# Editing a minibinder against a PhnB-like protein

The starting design is a 67-residue minibinder that lays its second strand alongside a strand of its target, a PhnB-like domain-containing protein from Dysgonomonas. All structures and binding outcomes here are computed, with no experiment behind them.

Target: MKLKIHLVFPGTCKEALTFYSTTLNGKIDFVFHKKDEEDAIVADADKDRISHMVIKTPHFELAGEDANSDQEVIAGNNNKLVLVFQEVTECKRVFDIFAQNGTVTMPFEKTFFCDGIGEITDKYGIPWLIMVTDEGYSA

Starting binder: HLSRRERIRRLVQRVKAAVRERGVEVVVEAGDSEITLSPDDDQDEHIARFISNREHRERLLRALGLD

A model of the two together, with the target as the first chain:
Amino acid sequence: MKLKIHLVFPGTCKEALTFYSTTLNGKIDFVFHKKDEEDAIVADADKDRISHMVIKTPHFELAGEDANSDQEVIAGNNNKLVLVFQEVTECKRVFDIFAQNGTVTMPFEKTFFCDGIGEITDKYGIPWLIMVTDEGYSA
Amino acid sequence: HLSRRERIRRLVQRVKAAVRERGVEVVVEAGDSEITLSPDDDQDEHIARFISNREHRERLLRALGLD
Repeated sequence: MKLKIHLVFPGTCKEALTFYSTTLNGKIDFVFHKKDEEDAIVADADKDRISHMVIKTPHFELAGEDANSDQEVIAGNNNKLVLVFQEVTECKRVFDIFAQNGTVTMPFEKTFFCDGIGEITDKYGIPWLIMVTDEGYSA
Repeated sequence: HLSRRERIRRLVQRVKAAVRERGVEVVVEAGDSEITLSPDDDQDEHIARFISNREHRERLLRALGLD
């Protein structure tokens, strides 16, 4: 049994996953459009939308798709993806890039248990907790 | 007379064998679509989806010398 992360976008899947891949030192693993599905009957507005896309980083994979244009995608606040870094410098770099066109929901700051932790809802509506590992922290 | 599903499944195994024989990743692009074929990954579903489209299948098989 495996658990996989699968995100749904309102037409921005390719842009979003490409952004994650570039920022997180990953690569594009699979890109497949709705028009290319076997026996597809696809509205013209949806033909270039992503049916399935996968990126891989050295540490994990992330998948996504686009909803059809007649479907509303609603960002939730009852979930988040957590990125845990070994080094504060790299963690801060990623936080600042994600924050650039997103909304900071908890500022990136050192705490008594962590050398850096912050939260963002990114440009694409995905909520992230971005933190330095607390492993080895003994305050 | 093999069904389409059975023909696709057999072709997926041929693709996987060719990738394993190469021992390195192979990137196949077809228009804006893409698959990175890896000798060590379980990619059956992605390969099957990609080769179910005729144009994608032709491009992938040519890249592996299976055409």

Binder E34 and T36 form backbone hydrogen bonds with target V31 and D29. Binder I35, H46, R49 and F50 gather around target F30, while salt bridges reach target K27, E38 and K56.

## Trial 1: R4H/D41E

Binder R4, in the first helix, packs against target E38 and forms a salt bridge with it. Binder D41, in a loop, pairs with target K56 near the like-charged target D29. Per the model, binding after R4H/D41E moves neither up nor down to speak of, so the starting design stays. H4 packs and hydrogen-bonds with E38, while E41 keeps the same charged neighbors, so both probably fill the old roles.

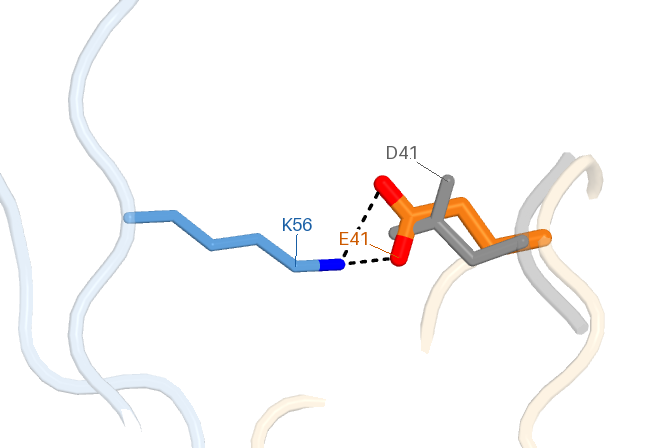
D41E beside target K56, with the old side chain gray, the new one orange and the target's residues blue. Dashes in these pictures mark polar contacts in a single prediction; the text follows the consensus of the predictions, so the two can differ.

## Trial 2: R4V/I35V

Valines replace binder R4, the partner of target E38, and strand residue I35, which rests on target F30. As a result, predicted affinity decreases, and the edits are dropped. The model finds no reliable placement for the binder, and either shortened side chain could be responsible.

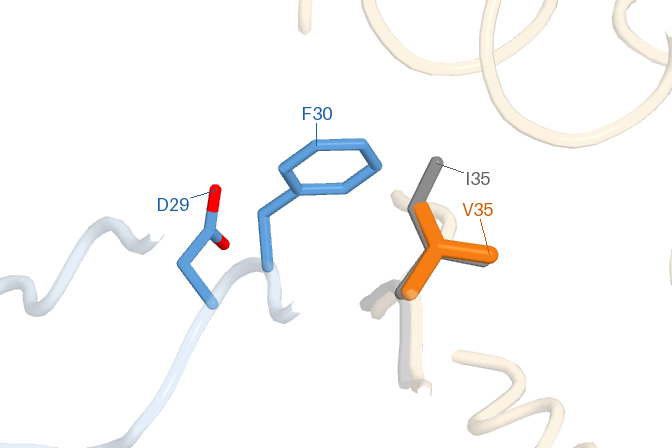
I35V with target D29 and F30.

## Trial 3: D41E

On its own, D41E lengthens the binder acid near target K56 and D29. Predicted binding is about the same, and D41 stays. Both the salt bridge and the like-charge encounter persist, suggesting that the extra reach matters little.

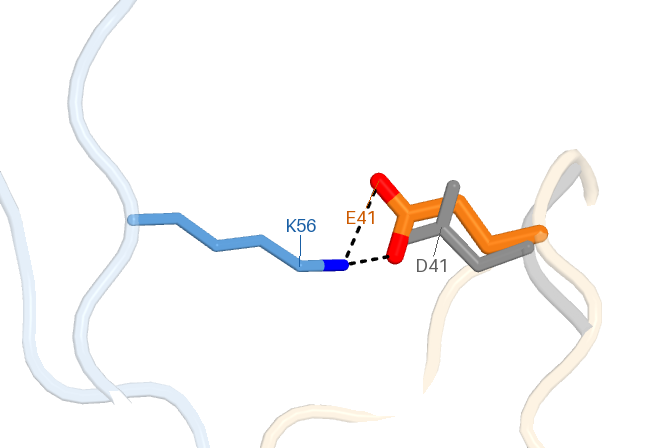
D41E near target K56.

## Trial 4: R4K

R4K swaps the binder arginine facing target E38 for another positive residue. Modelled binding holds roughly level with the best design so far, and R4 stays. Lysine loses the packing but keeps the salt bridge, which appears sufficient.

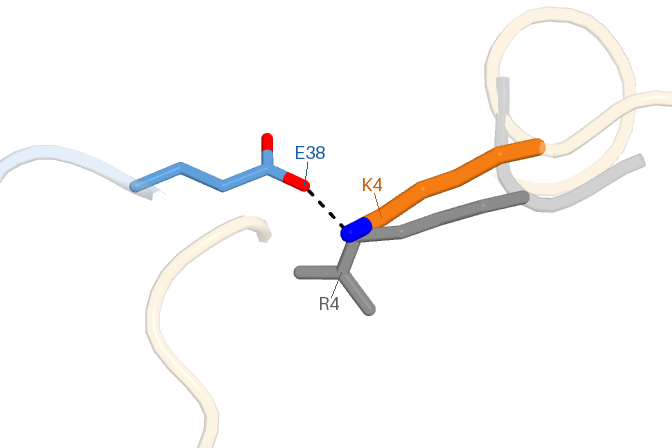
R4K with target E38.

## Trial 5: D32Q/I35T

Binder loop residue D32 has a backbone hydrogen bond to target K14, and binder I35 lies against target F30. With D32Q/I35T, computed affinity decreases, and neither edit is kept. No dependable pose emerges. A small polar threonine may suit the aromatic ring poorly, but its effect cannot be separated from that of D32Q.

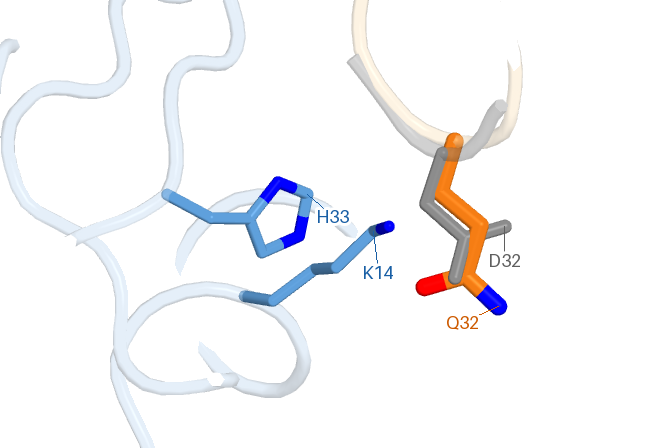
D32Q with target K14 and H33.

## Trial 6: E34I

Binder E34 pairs its backbone with target V31 and packs against it. Predicted binding after E34I is much stronger, making this the best design so far. Isoleucine keeps those contacts and also reaches target I28. Its branched, hydrophobic side chain probably suits both the strand and these nonpolar neighbors better than glutamate does.

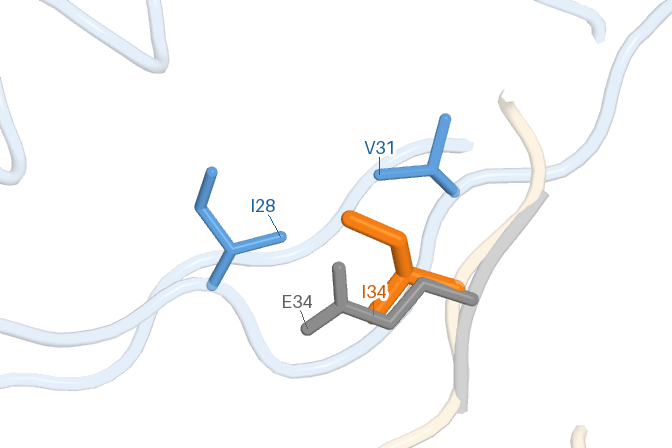
E34I with target I28 and V31.

## Trial 7: H46D/R49M

In the binder's second helix, H46 touches target F30 and H52, hydrogen-bonding to the latter, while R49 lies on target F30 and F32. Per the model, binding after H46D/R49M moves upward, and both edits are carried forward.

D46 retains the F30 contact and the H52 hydrogen bond, and M49 covers F30, F32 and H52. Binder D42 gains a salt bridge to target K2, though hydrogen bonds to target H33 and I28 disappear. Methionine plausibly fits this aromatic patch well, but neither edit can be credited alone.

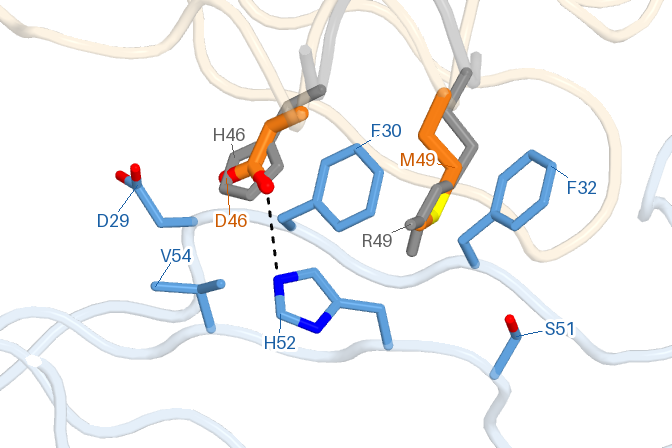
H46D/R49M with target residues including F30, F32 and H52.

## Trial 8: D46Q

D46Q removes the charge from the binder residue touching target F30 and hydrogen-bonding to target H52. Expected affinity roughly holds, so D46 stays. Glutamine keeps only the F30 contact, suggesting that neither the charge nor the hydrogen bond is essential.

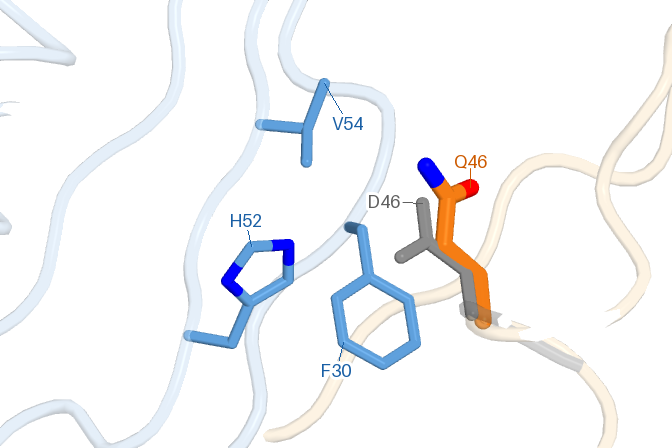
D46Q with target F30, H52 and V54.

## Trial 9: H56Y

Binder H56, in the third helix, sits against target F32 and D36. Predicted binding after H56Y is weaker, and histidine stays. Tyrosine keeps both contacts and hydrogen-bonds to D36, while binder S33 trades its bond to D36 for bonds to target H33 and the V31 backbone. These contacts do not readily explain the decline.

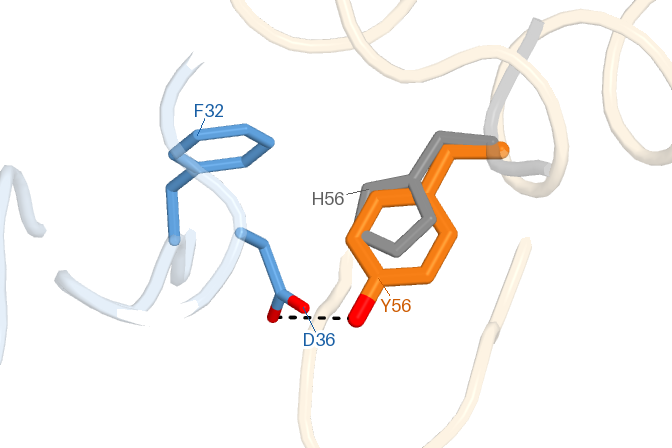
H56Y with target F32 and D36.

## Trial 10: R4A

R4A cuts the binder side chain paired with target E38 down to a methyl group. Modelled binding moves sharply downward, and the edit is discarded. The binder can no longer be placed with confidence. Since lysine and histidine are tolerated earlier, the likely need is a polar group that reaches E38.

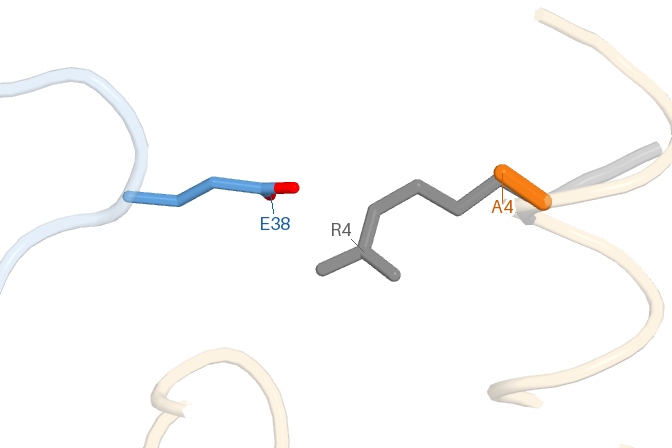
R4A with target E38, the variant overlaid on the earlier design's pose.

## Trial 11: R4Y/I34V

Binder R4 bridges to target E38, and binder I34 pairs with and packs against target V31. As a result of R4Y/I34V, predicted affinity decreases, and both edits are dropped. Y4 packs and hydrogen-bonds with E38, and V34 keeps the V31 contacts. Histidine makes similar contacts in trial 1 without a penalty, so tyrosine's bulk or valine's smaller surface may be the cost.

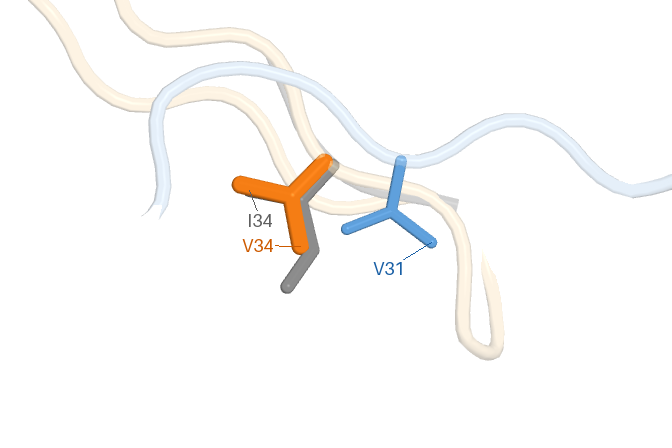
I34V with target V31.

## Trial 12: N53G

Binder loop residue N53 hydrogen-bonds to the backbone of target D36. Computed binding after N53G is weaker, so asparagine stays. Glycine only grazes D36, and the bridge from binder D42 to target K2 also goes. The missing hydrogen bond and a looser loop may both contribute.

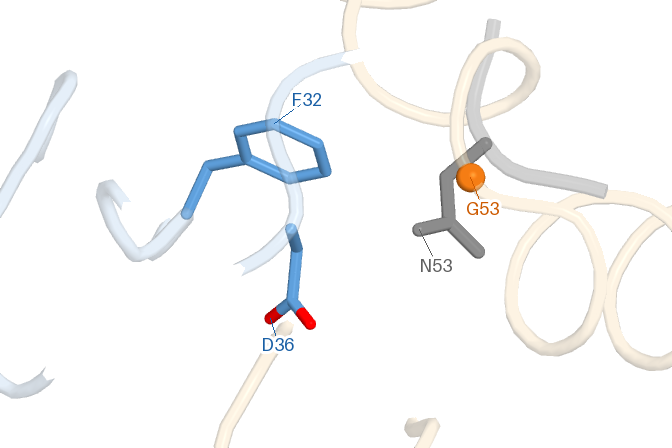
N53G with target F32 and D36.

## Trial 13: S33D

Binder S33, on the pairing strand, hydrogen-bonds to target D36. Per the model, binding after S33D moves upward, giving a new best design so far. Aspartate packs against target V31 and F32 and hydrogen-bonds to both the backbone and side chain of target H33. These gains apparently outweigh the like charges now close together: binder D33 with target D36, and binder D46 with target D29.

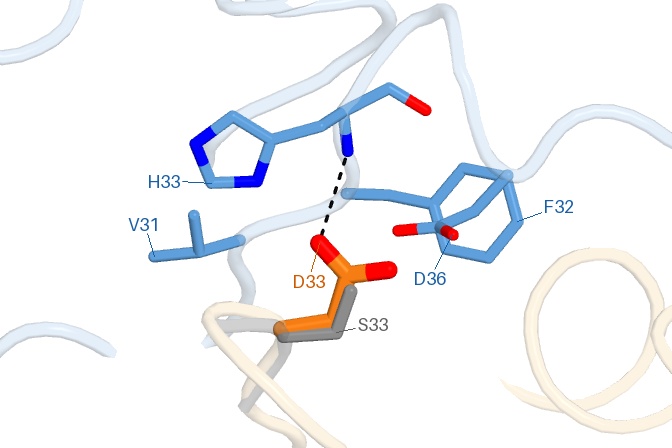
S33D with target V31, F32, H33 and D36.

## Trial 14: R4N/D32F

Binder R4 pairs with target E38, while binder D32 only brushes target V31, H33 and K35. With R4N/D32F, expected affinity decreases, and neither edit is kept. N4 finds no lasting partner, F32 hardly engages the target, and a salt bridge from binder E45 to target K4 is lost. Asparagine falling short of E38 would fit the R4A result, though D32F may contribute.

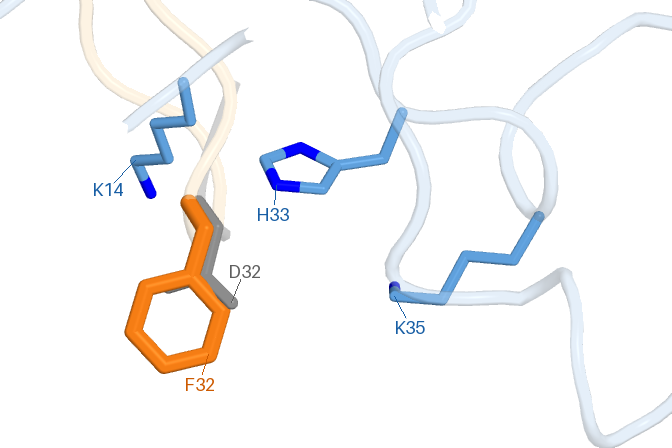
D32F with target K14, H33 and K35.

## Trial 15: D33W

Binder D33 lies against target V31 and F32 and hydrogen-bonds to target H33. Predicted binding after D33W is much weaker, so aspartate stays. Tryptophan merely skims V31, and binder E45 loses target K4. The large ring probably cannot fill this small polar site, and new packing by binder D32, I34 and N53 does not compensate.

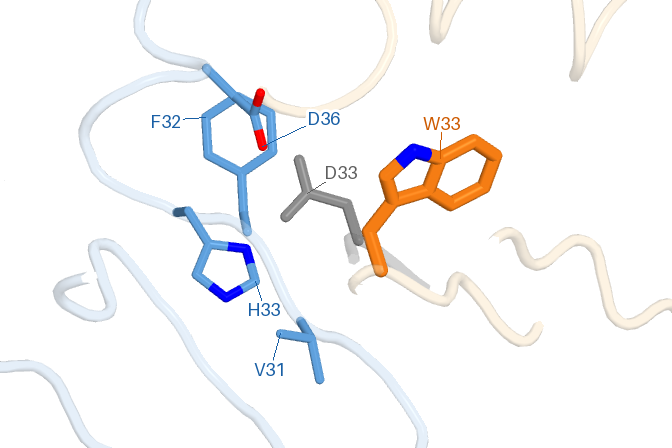
D33W with target V31, F32, H33 and D36.

## Trial 16: D41E

D41E returns on the updated binder, where D41 still pairs with target K56 near target D29. Modelled binding shows no clear move either way, and D41 stays. Glutamate keeps K56, and binder positions 41 and 46 no longer crowd D29, but binder E45 loses its bridge to target K4. These changes may cancel.

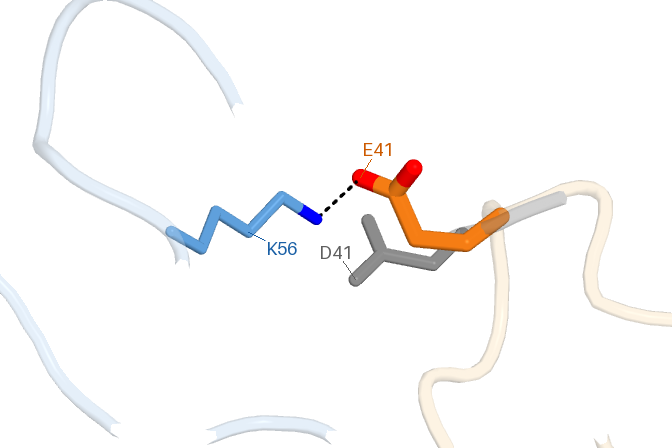
D41E alongside target K56.

## Trial 17: E45K/D46P

In the binder's second helix, E45 pairs with target K4, and D46 contacts target F30 and H52. As a result of E45K/D46P, predicted affinity decreases steeply, and both edits are discarded. There is no trustworthy pose to inspect. Lysine could repel K4 and proline could disrupt the helix, but their shares are unknown.

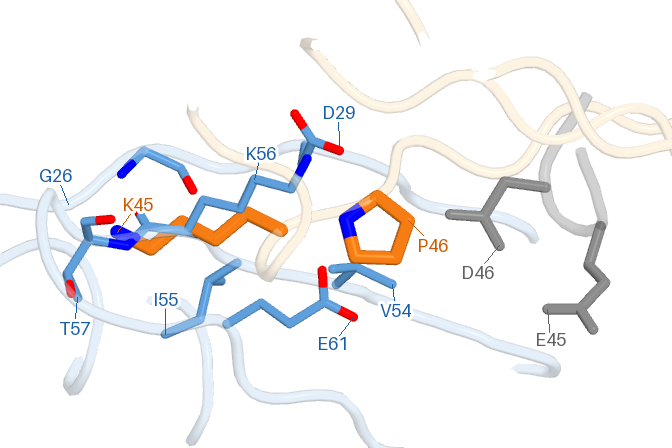
E45K/D46P overlaid on the earlier design's pose, with target residues including K27, D29, V54 and K56.

## The final design and what this target wants

The best design overall carries S33D/E34I/H46D/R49M. It is predicted to bind far better than the start, with a confidently modelled interface.

Final binder: HLSRRERIRRLVQRVKAAVRERGVEVVVEAGDDIITLSPDDDQDEDIAMFISNREHRERLLRALGLD

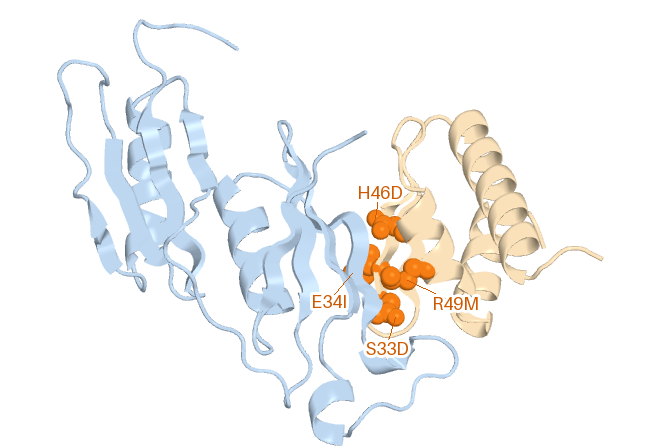
The final complex, with the target pale blue, the binder pale orange and side chains that differ from the start as orange spheres.

The predictions favor a binder strand paired with target D29 and V31. Isoleucine at binder position 34 gives the largest single gain, and position 33 does best with a compact aspartate that hydrogen-bonds to target H33. Binder I35, M49 and F50 supply hydrophobic cover for target F30, with M49 and H56 covering target F32.

Around this core, the predictions favor a binder residue at position 4 that reaches target E38, such as arginine or lysine, and asparagine at 53 for the backbone of target D36. Binder position 41 accepts either acid opposite target K56, and 46 accepts aspartate or glutamine.

In the binder, the model disfavors alanine at 4, tryptophan at 33, glycine at 53 and tyrosine at 56. Shrinking I35, reversing the charge at 45 and placing proline at 46 also look risky, though each is seen only alongside another edit.